# Sequence changes in a minibinder against a putative gamma-glutamylcyclotransferase

The target was a putative gamma-glutamylcyclotransferase from Sordariales.

Target sequence: MPSDPRPLFIYGALCAMPLLAWTMTGEATKIDQVRPLLRRAVVHGYKRCPLYGRDYPAAVPYANSSVDGYLLTPESTSQRRKLDDFEGEAYKIVQVAVTLDDGDGQSSGNIIEADMYVWDQNIETVDRGGRWDLDIFIEDRLEDRLDLFEGMELVGGGTDD

Starting binder sequence: GYEVETEKSEDGKTVEAWVLHEGKKYRLTYTFKNNKLRMEYEAEKEEDLEEAKRIAIRLLGFAMEILGLI

Predicted starting complex, target first:
């Protein structure tokens, strides 16, 4: 567990705003609460790859490659923990230099140290030659994933939530 | 990681996971039935139920893979 809410670079399914909102707030419609926490960014030295048999990607070290995504600045340790819990045990967290992409025609990227989820399972699961596309995930998978999550029943052992 | 043992039911609709984490035991049950996912989380003590819930969420992706949902 992080001791303070370090910024987090996201690059995969969490970049879908309704899924990010659901993850952080429990409600997929609360996009206005999460979008202000994001700044466009790039991490060098990694590649976002598809995973065989899965609809989400993974970043792996990869020379001369980069990953576009967002720098997310959690407002609390609770928000950060929810993001970590969503990504689960398939990734390790590494510290990376994130270049902000302000997009005004100059190489104006401030560099911020942040955490990033990097694949921590069998490398044979990673499709290193493939391309994972967020728009395709949003079009083909997001609705089914949200329906599953929003309909999920949670039952605690001795106490109901 | 966690130290985790999993078992899928014979009808393929339930996955149980037994977790040992920091000396504490947790039992998690994921059931997919009638197009609904149910996540049950149990801890040895009531004070650990929030940790059980976090562990269940962290293992949800693996459970969904075992259940064929992703």
């Amino acid at each position: 567990m992080p001791s303070d809410p370090r910024p987090l670079f996201i690059y995969g399914a969490l970049c879908a705003m309704p899924l990010l909102a659901w993850t952080m707030t429990g409600e997929a419609t609360k996009i206005d609460q999460v979008r202000p926490l994001l700044r466009r960014a790039v991490v060098h030295g990694y590649k976002r790859c598809p995973l065989y048999g899965r609809d989400y990607p993974a970043a792996v070290p990869y020379a001369n490659s980069s990953v576009d995504g967002y720098l997310l600045t959690p407002e609390s340790t609770s928000q950060r923990r929810k993001l970590d819990d969503f990504e689960g045990e398939a990734y390790k967290i590494v510290q990376v230099a994130v270049t902000l992409d302000d997009g005004d025609g100059q190489s104006s990227g401030n560099i911020i140290e942040a955490d990033m989820y990097v694949w921590d399972q069998n490398i044979e699961t990673v499709d290193r030659g493939g391309r994972w596309d967020l728009d395709i995930f949003i079009e083909d998978r997001l609705e089914d994933r949200l329906d599953l999550f929003e309909g999920m029943e949670l039952v605690g052992g001795g106490t109901d939530d | 990681g966690y130290e985790v043992e999993t078992e899928k039911s014979e009808d393929g609709k339930t996955v149980e996971a037994w977790v040992l984490h920091e000396g504490k035991k947790y039992r998690l049950t994921y059931t997919f039935k009638n197009n609904k996912l149910r996540m049950e989380y149990e801890a040895e003590k009531e004070e650990d139920l929030e940790e059980a819930k976090r562990i269940a969420i962290r293992l949800l992706g693996f459970a969904m893979e075992i259940l064929g949902l992703i």

All structures and all effects on binding came from computation, not from measurement.

(1) The change L37I, in the binder's fourth strand, was predicted to weaken binding greatly. L37 had rested against target L148 and M152 while its backbone hydrogen-bonded to that of target E153. With isoleucine, the complex could not be modelled reliably. Because the two side chains are equally large and similarly nonpolar, the position of the branch may have mattered. The starting design remained the parent sequence.

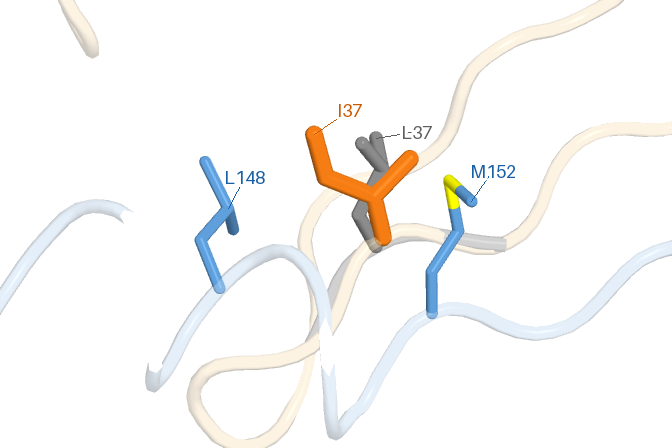
L37I is shown beside target L148 and M152, with the old side chain in gray, the new one in orange and target residues in blue. Each close-up shows one of several predicted models, with close polar atoms joined by dashes; a bond that most other predictions lack is treated as absent in the text.

(2) With L60F, in the binder's helix, predicted binding was much weaker. The leucine had touched target F149 and M152, whereas the phenylalanine candidate had no dependable placement on the target. A rigid aromatic ring may have been too bulky for this hydrophobic patch. L60 was retained.

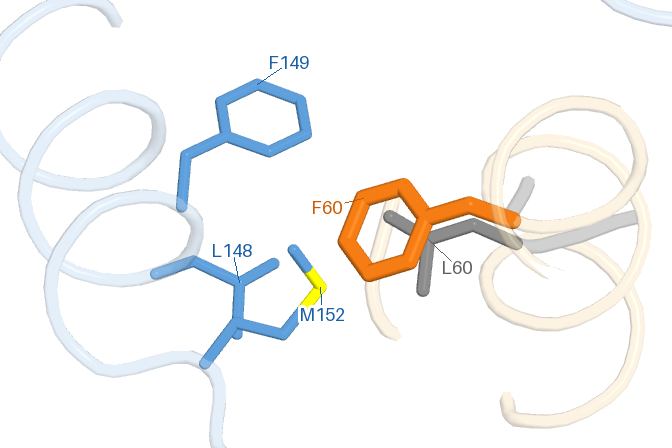
L60F is shown with target L148, F149 and M152.

(3) The candidate carrying E65D, late in the helix, was predicted to bind better. E65 had lain against target R54, formed a salt bridge with it and hydrogen-bonded to target Y56. The shorter aspartate kept only the salt bridge. Elsewhere, binder R54 gained a salt bridge to target D85 and binder I70 reached target Y56, while binder L60 left target F149. The benefit may therefore have come from how the helix settled as a whole. This candidate became the parent sequence.

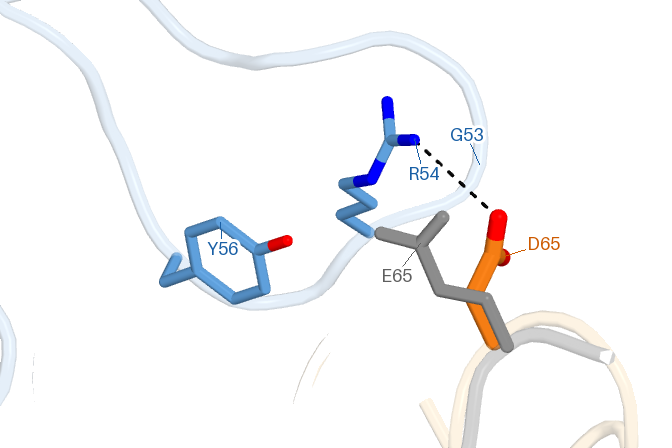
E65D is shown with target G53, R54 and Y56.

(4) L49H, early in the helix, was expected to hurt binding. Leucine had contacted target G157; histidine contacted target G156 as well and hydrogen-bonded to the backbone of G157. Binder E40 also met target V155, but binder M64 lost target F149. The added local contacts did not account for the outcome, and the change was dropped.

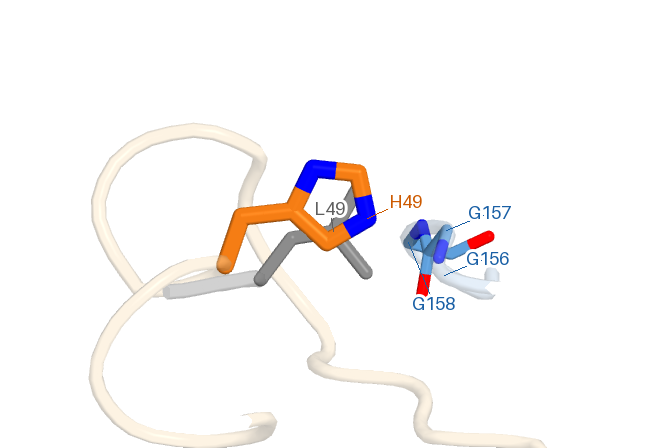
L49H is shown with target G156, G157 and G158.

(5) R54P, within the binder's helix, made predicted binding far weaker. The arginine had formed a salt bridge with target D85, although it also lay against the like-charged target R81. No credible complex emerged with proline, which lacks a backbone amide hydrogen and probably disrupted the helix. The parent sequence was kept.

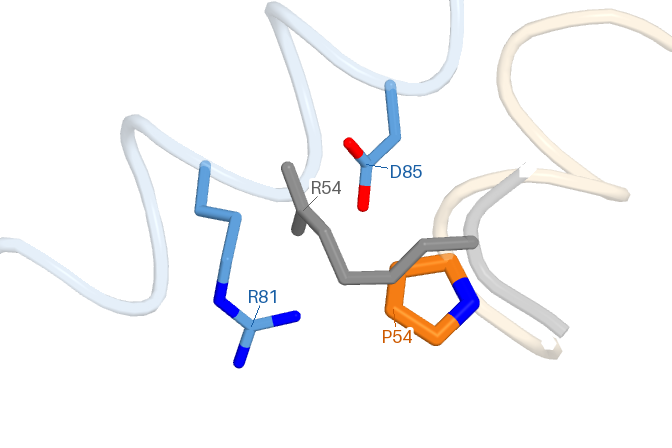
Binder R54P is shown with target R81 and D85.

(6) The helix changes K53A and R54T together were predicted to weaken binding sharply. Binder K53 had only grazed target L154, and binder R54 had contacted target R81 and D85. The new candidate could not be positioned with confidence. Both side chains became shorter, and threonine is a poor helix former, but the effects of the two changes could not be separated. Neither was kept.

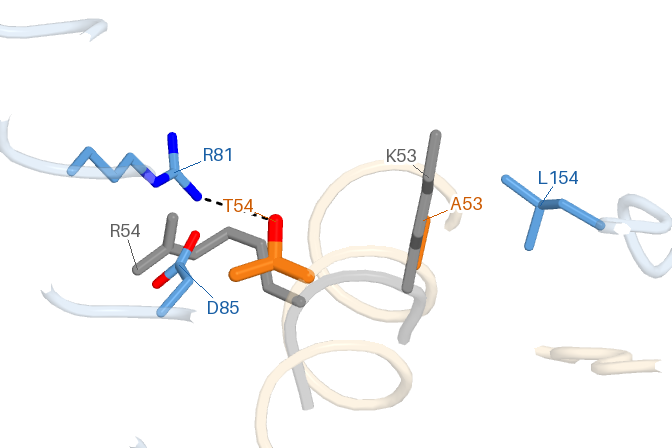
Binder K53A and R54T are shown with target R81, D85 and L154.

(7) Predicted binding was stronger with M39I, in the fourth strand. Like methionine, isoleucine made backbone hydrogen bonds to target E153 and V155 and sat against target L154. Binder K53 and I57 now also packed against L154, and binder I70 reached target R54, while contacts from binder L37 to target L148 and binder R38 to target E153 loosened. Beta-branched residues favor strands, so isoleucine may have steadied this segment and the packing around L154. The change was carried forward.

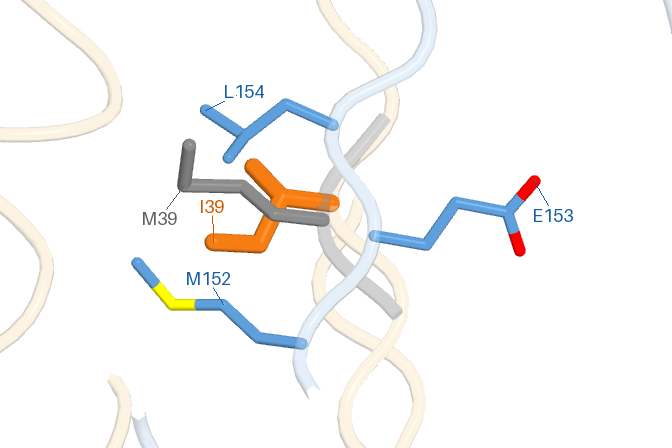
M39I is shown with target M152, E153 and L154.

(8) I70T, at the binder's C-terminus, was expected to help binding. Isoleucine had leaned on target G53 and R54. Threonine stayed against that arginine, touched target Y56 and hydrogen-bonded to the backbone of G53. A small polar residue plausibly suited this target loop better than a purely hydrophobic one. T70 entered the parent sequence.

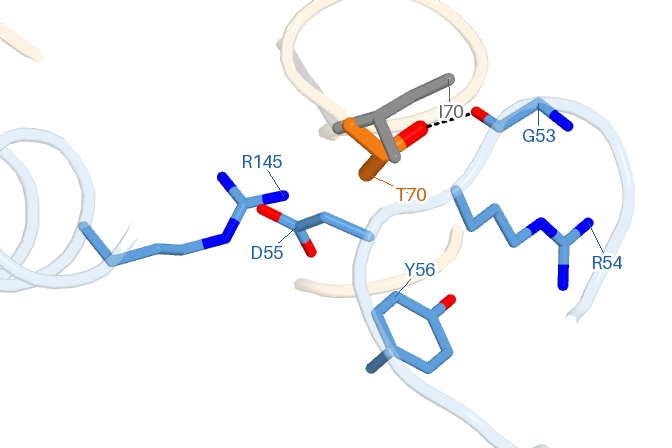
I70T is shown with target G53, R54, D55, Y56 and R145.

(9) G61K, in the helix, was predicted to strengthen binding. Glycine had made no lasting contact. Lysine lay against target Y56 and Y91, hydrogen-bonded to the backbone of target F86 and formed a salt bridge with target E87. Binder R58 also gained a hydrogen bond to the backbone of target D84, while binder E42 lost target G158. The site appeared to suit both parts of lysine, offering aromatic rings for its hydrocarbon chain and oxygen atoms for its charged tip. The change was adopted.

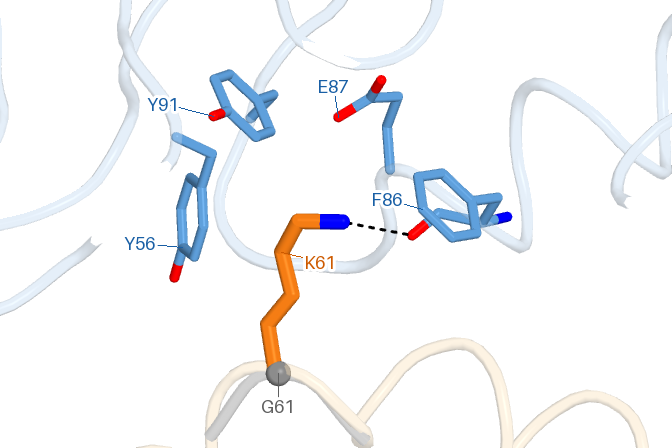
G61K is shown with target Y56, F86, E87 and Y91.

(10) The candidate with I39W, in the fourth strand, was predicted to bind much worse. Tryptophan contacted target M152 but gave up isoleucine's packing against target L154 and its backbone pairing with target E153 and V155. The binder shifted: its L37 moved from target M152 and E153 to target L148, its R38 lost the salt bridge to E153, and its K36 formed one with target E150. The large ring probably could not fit the original arrangement. I39 stayed.

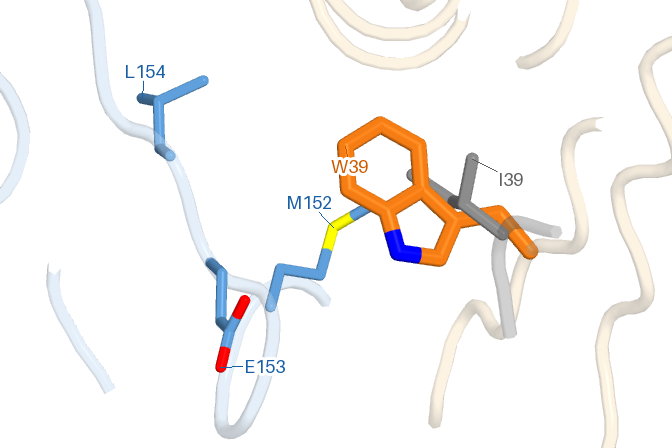
I39W is shown with target M152, E153 and L154.

(11) G1H, at the binder's N-terminus, left predicted binding about the same. Glycine had no persistent target contact in the parent sequence, and histidine only brushed target E89 and D120, apparently too lightly to matter. The change was not kept.

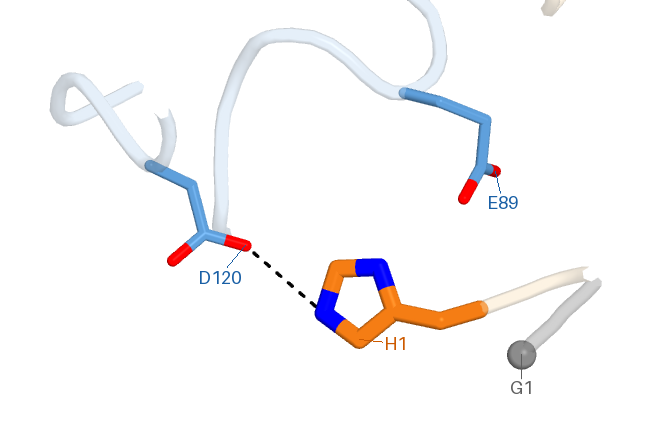
G1H is shown with target E89 and D120.

(12) E3D, in the first strand, was expected neither to help nor to hurt. Neither acidic side chain engaged the target steadily. Binder T70 lost its hydrogen bond to target G53 without evident cost, and the parent sequence stood.

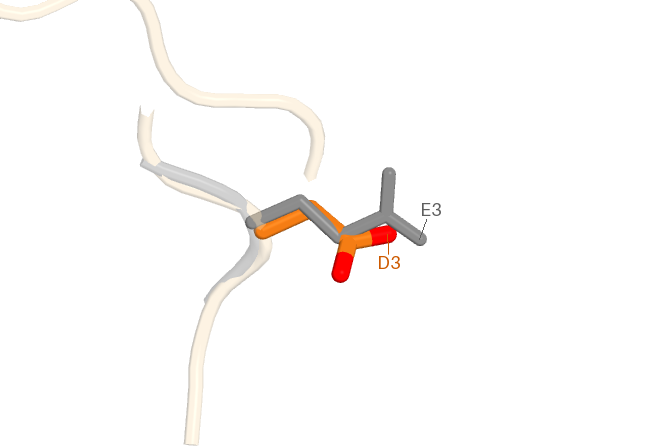
E3D is shown, with no target residue near enough to be drawn.

(13) With R54F in the binder's helix, predicted binding was essentially unchanged. Arginine had lain against the positively charged target R81, whereas phenylalanine rested on target D85. Binder L37 exchanged target M152 for L148, binder K61 and M64 gained packing against target E87 and R145, respectively, and hydrogen bonds to target F86 and G53 were lost. Arginine thus seemed dispensable here, which supported helix disruption as the explanation for the proline result. The change was set aside.

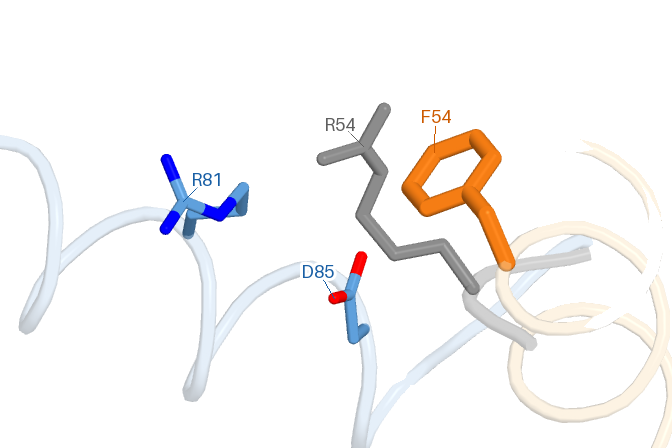
Binder R54F is shown with target R81 and D85.

(14) The loop changes G1H and E10K together had no clear effect on predicted binding. Histidine again only skimmed target E89, and binder position 10 made no stable target contact with either charge. Neither change was carried forward.

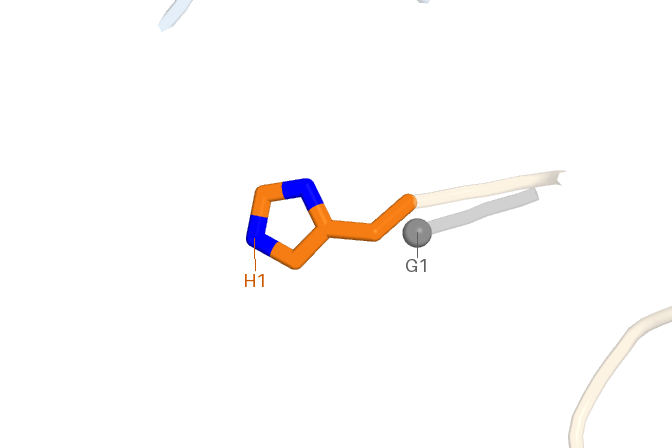
G1H is shown, with no target residue within drawing range.

(15) The candidate with I39E, in the fourth strand, was predicted to bind about as well as the parent sequence. Glutamate touched target M152 in place of L154 and lost the backbone bonds to target E153 and V155. Binder L37 paired with the backbone of target L148 instead of E153, and a salt bridge from binder K36 to target E150 replaced that from binder R38 to E153. This resembled the rearrangement seen with tryptophan, so the contacts alone did not explain the different outcomes. Isoleucine was retained.

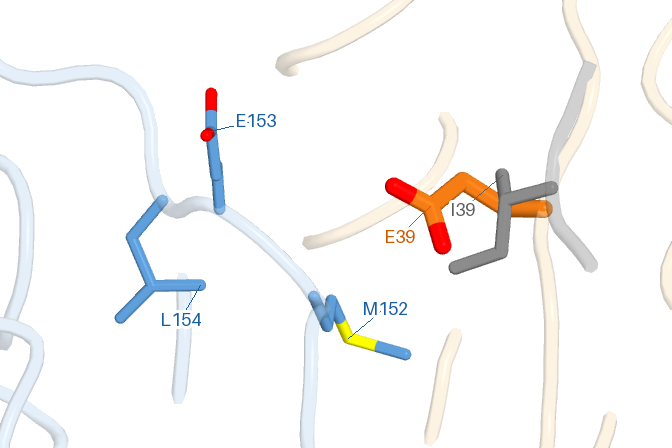
I39E is shown with target M152, E153 and L154.

(16) E46K and K53L, both in the helix, together gave stronger predicted binding. Position 46 had no steady target contact before or after, and leucine at 53 packed against target L154 as lysine had. Binder L37, I39 and M64 gained contacts with target L148, M152 and R145, respectively. Binder I57 and L60 lost theirs with target L154 and M152, and binder T70 lost its hydrogen bond to target G53. Leucine may have been a better neighbor for the nonpolar L154, but neither change was tested alone. Both joined the parent sequence.

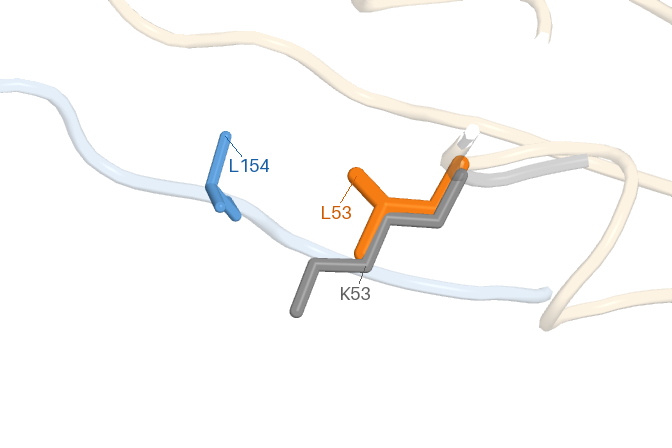
K53L is shown with target L154.

(17) I57L, in the middle of the helix, made little difference to predicted binding. Isoleucine had pressed against target D85, which leucine scarcely reached. Binder R54 also stopped packing against D85, and binder D65 lost its packing against target R54 and its hydrogen bond to target Y56. These losses carried no apparent penalty, but the change was not adopted.

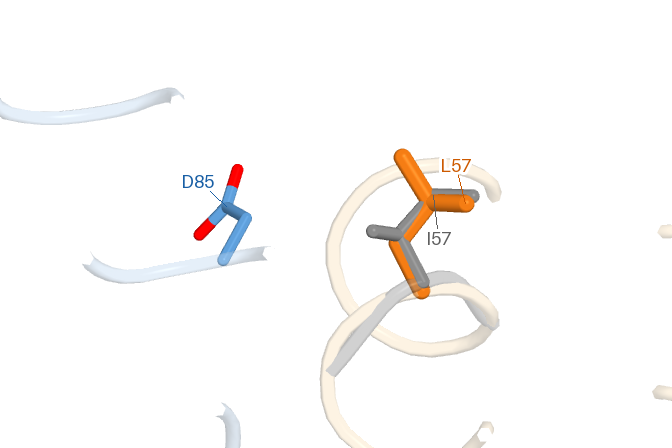
I57L is shown with target D85.

(18) Predicted binding held steady with Y2F, in the binder's N-terminal loop. Either ring lay against target E89, suggesting that the tyrosine hydroxyl contributed little. Binder I39 lost its contact with target M152. The parent sequence kept Y2.

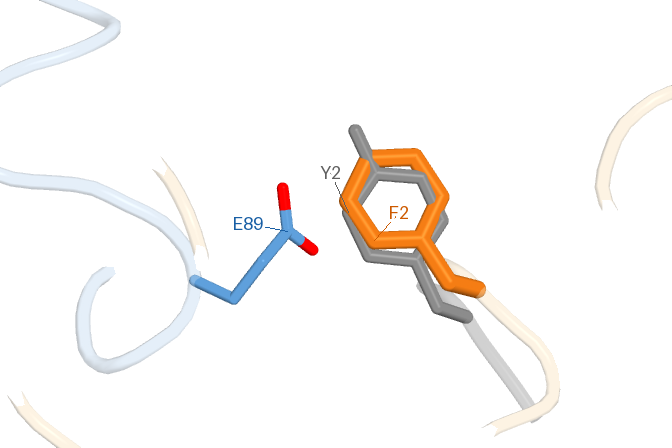
Y2F is shown with target E89.

(19) Combining R54H and I57K in the binder's helix left predicted binding roughly level. Histidine touched target R81 and D85 and replaced arginine's salt bridge to D85 with a hydrogen bond. Lysine lay against D85 much as isoleucine had. Binder E51 gained a salt bridge to R81 and binder T70 gained hydrogen bonds to target G53 and R145, while binder L37, M64 and D65 lost some packing. The gains and losses may have cancelled, and neither change was kept.

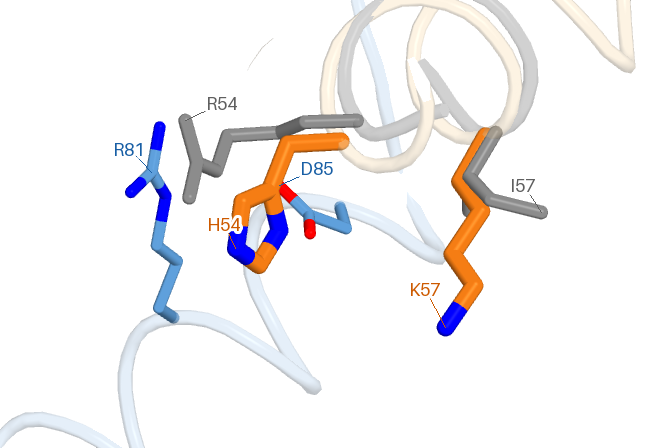
Binder R54H and I57K are shown with target R81 and D85.

The best design overall was candidate 16, which carried M39I, E46K, K53L, G61K, E65D and I70T. It was predicted to bind far better than the starting design, and its interface was modelled with confidence.

Final binder sequence: GYEVETEKSEDGKTVEAWVLHEGKKYRLTYTFKNNKLRIEYEAEKKEDLEEALRIAIRLLKFAMDILGLT

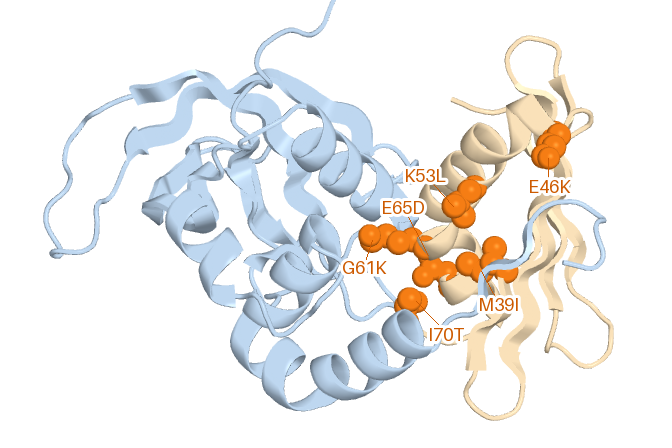
The final complex is shown with the target in pale blue, the binder in pale orange and the side chains that differ from the start as orange spheres.

Taken together, the predictions favored a binder strand whose positions 37, 39 and 41 paired with the backbone of target E153, V155 and G157. Around it they favored nonpolar side chains of moderate size near target L148, F149, M152 and L154: leucine at binder positions 37 and 60, and isoleucine at 39, although glutamate was tolerated there with a different pairing. Leucine at 53 was favored in combination with lysine at 46.

Along the helix, the favored design matched the target's charges. Binder R58, which was never varied, paired with target D85 and E89; lysine at 61 reached past target Y56 and Y91 to E87; and aspartate at 65 met target R54. A small polar threonine at 70 suited the target loop from G53 to Y56. Binder positions 1, 2, 3, 10 and 57 accepted the replacements tried, and position 54 accepted phenylalanine or, alongside K57, histidine. The predictions argued against large aromatic rings at binder positions 39 and 60, beta-branched isoleucine at 37, proline at 54, and alanine at 53 combined with threonine at 54.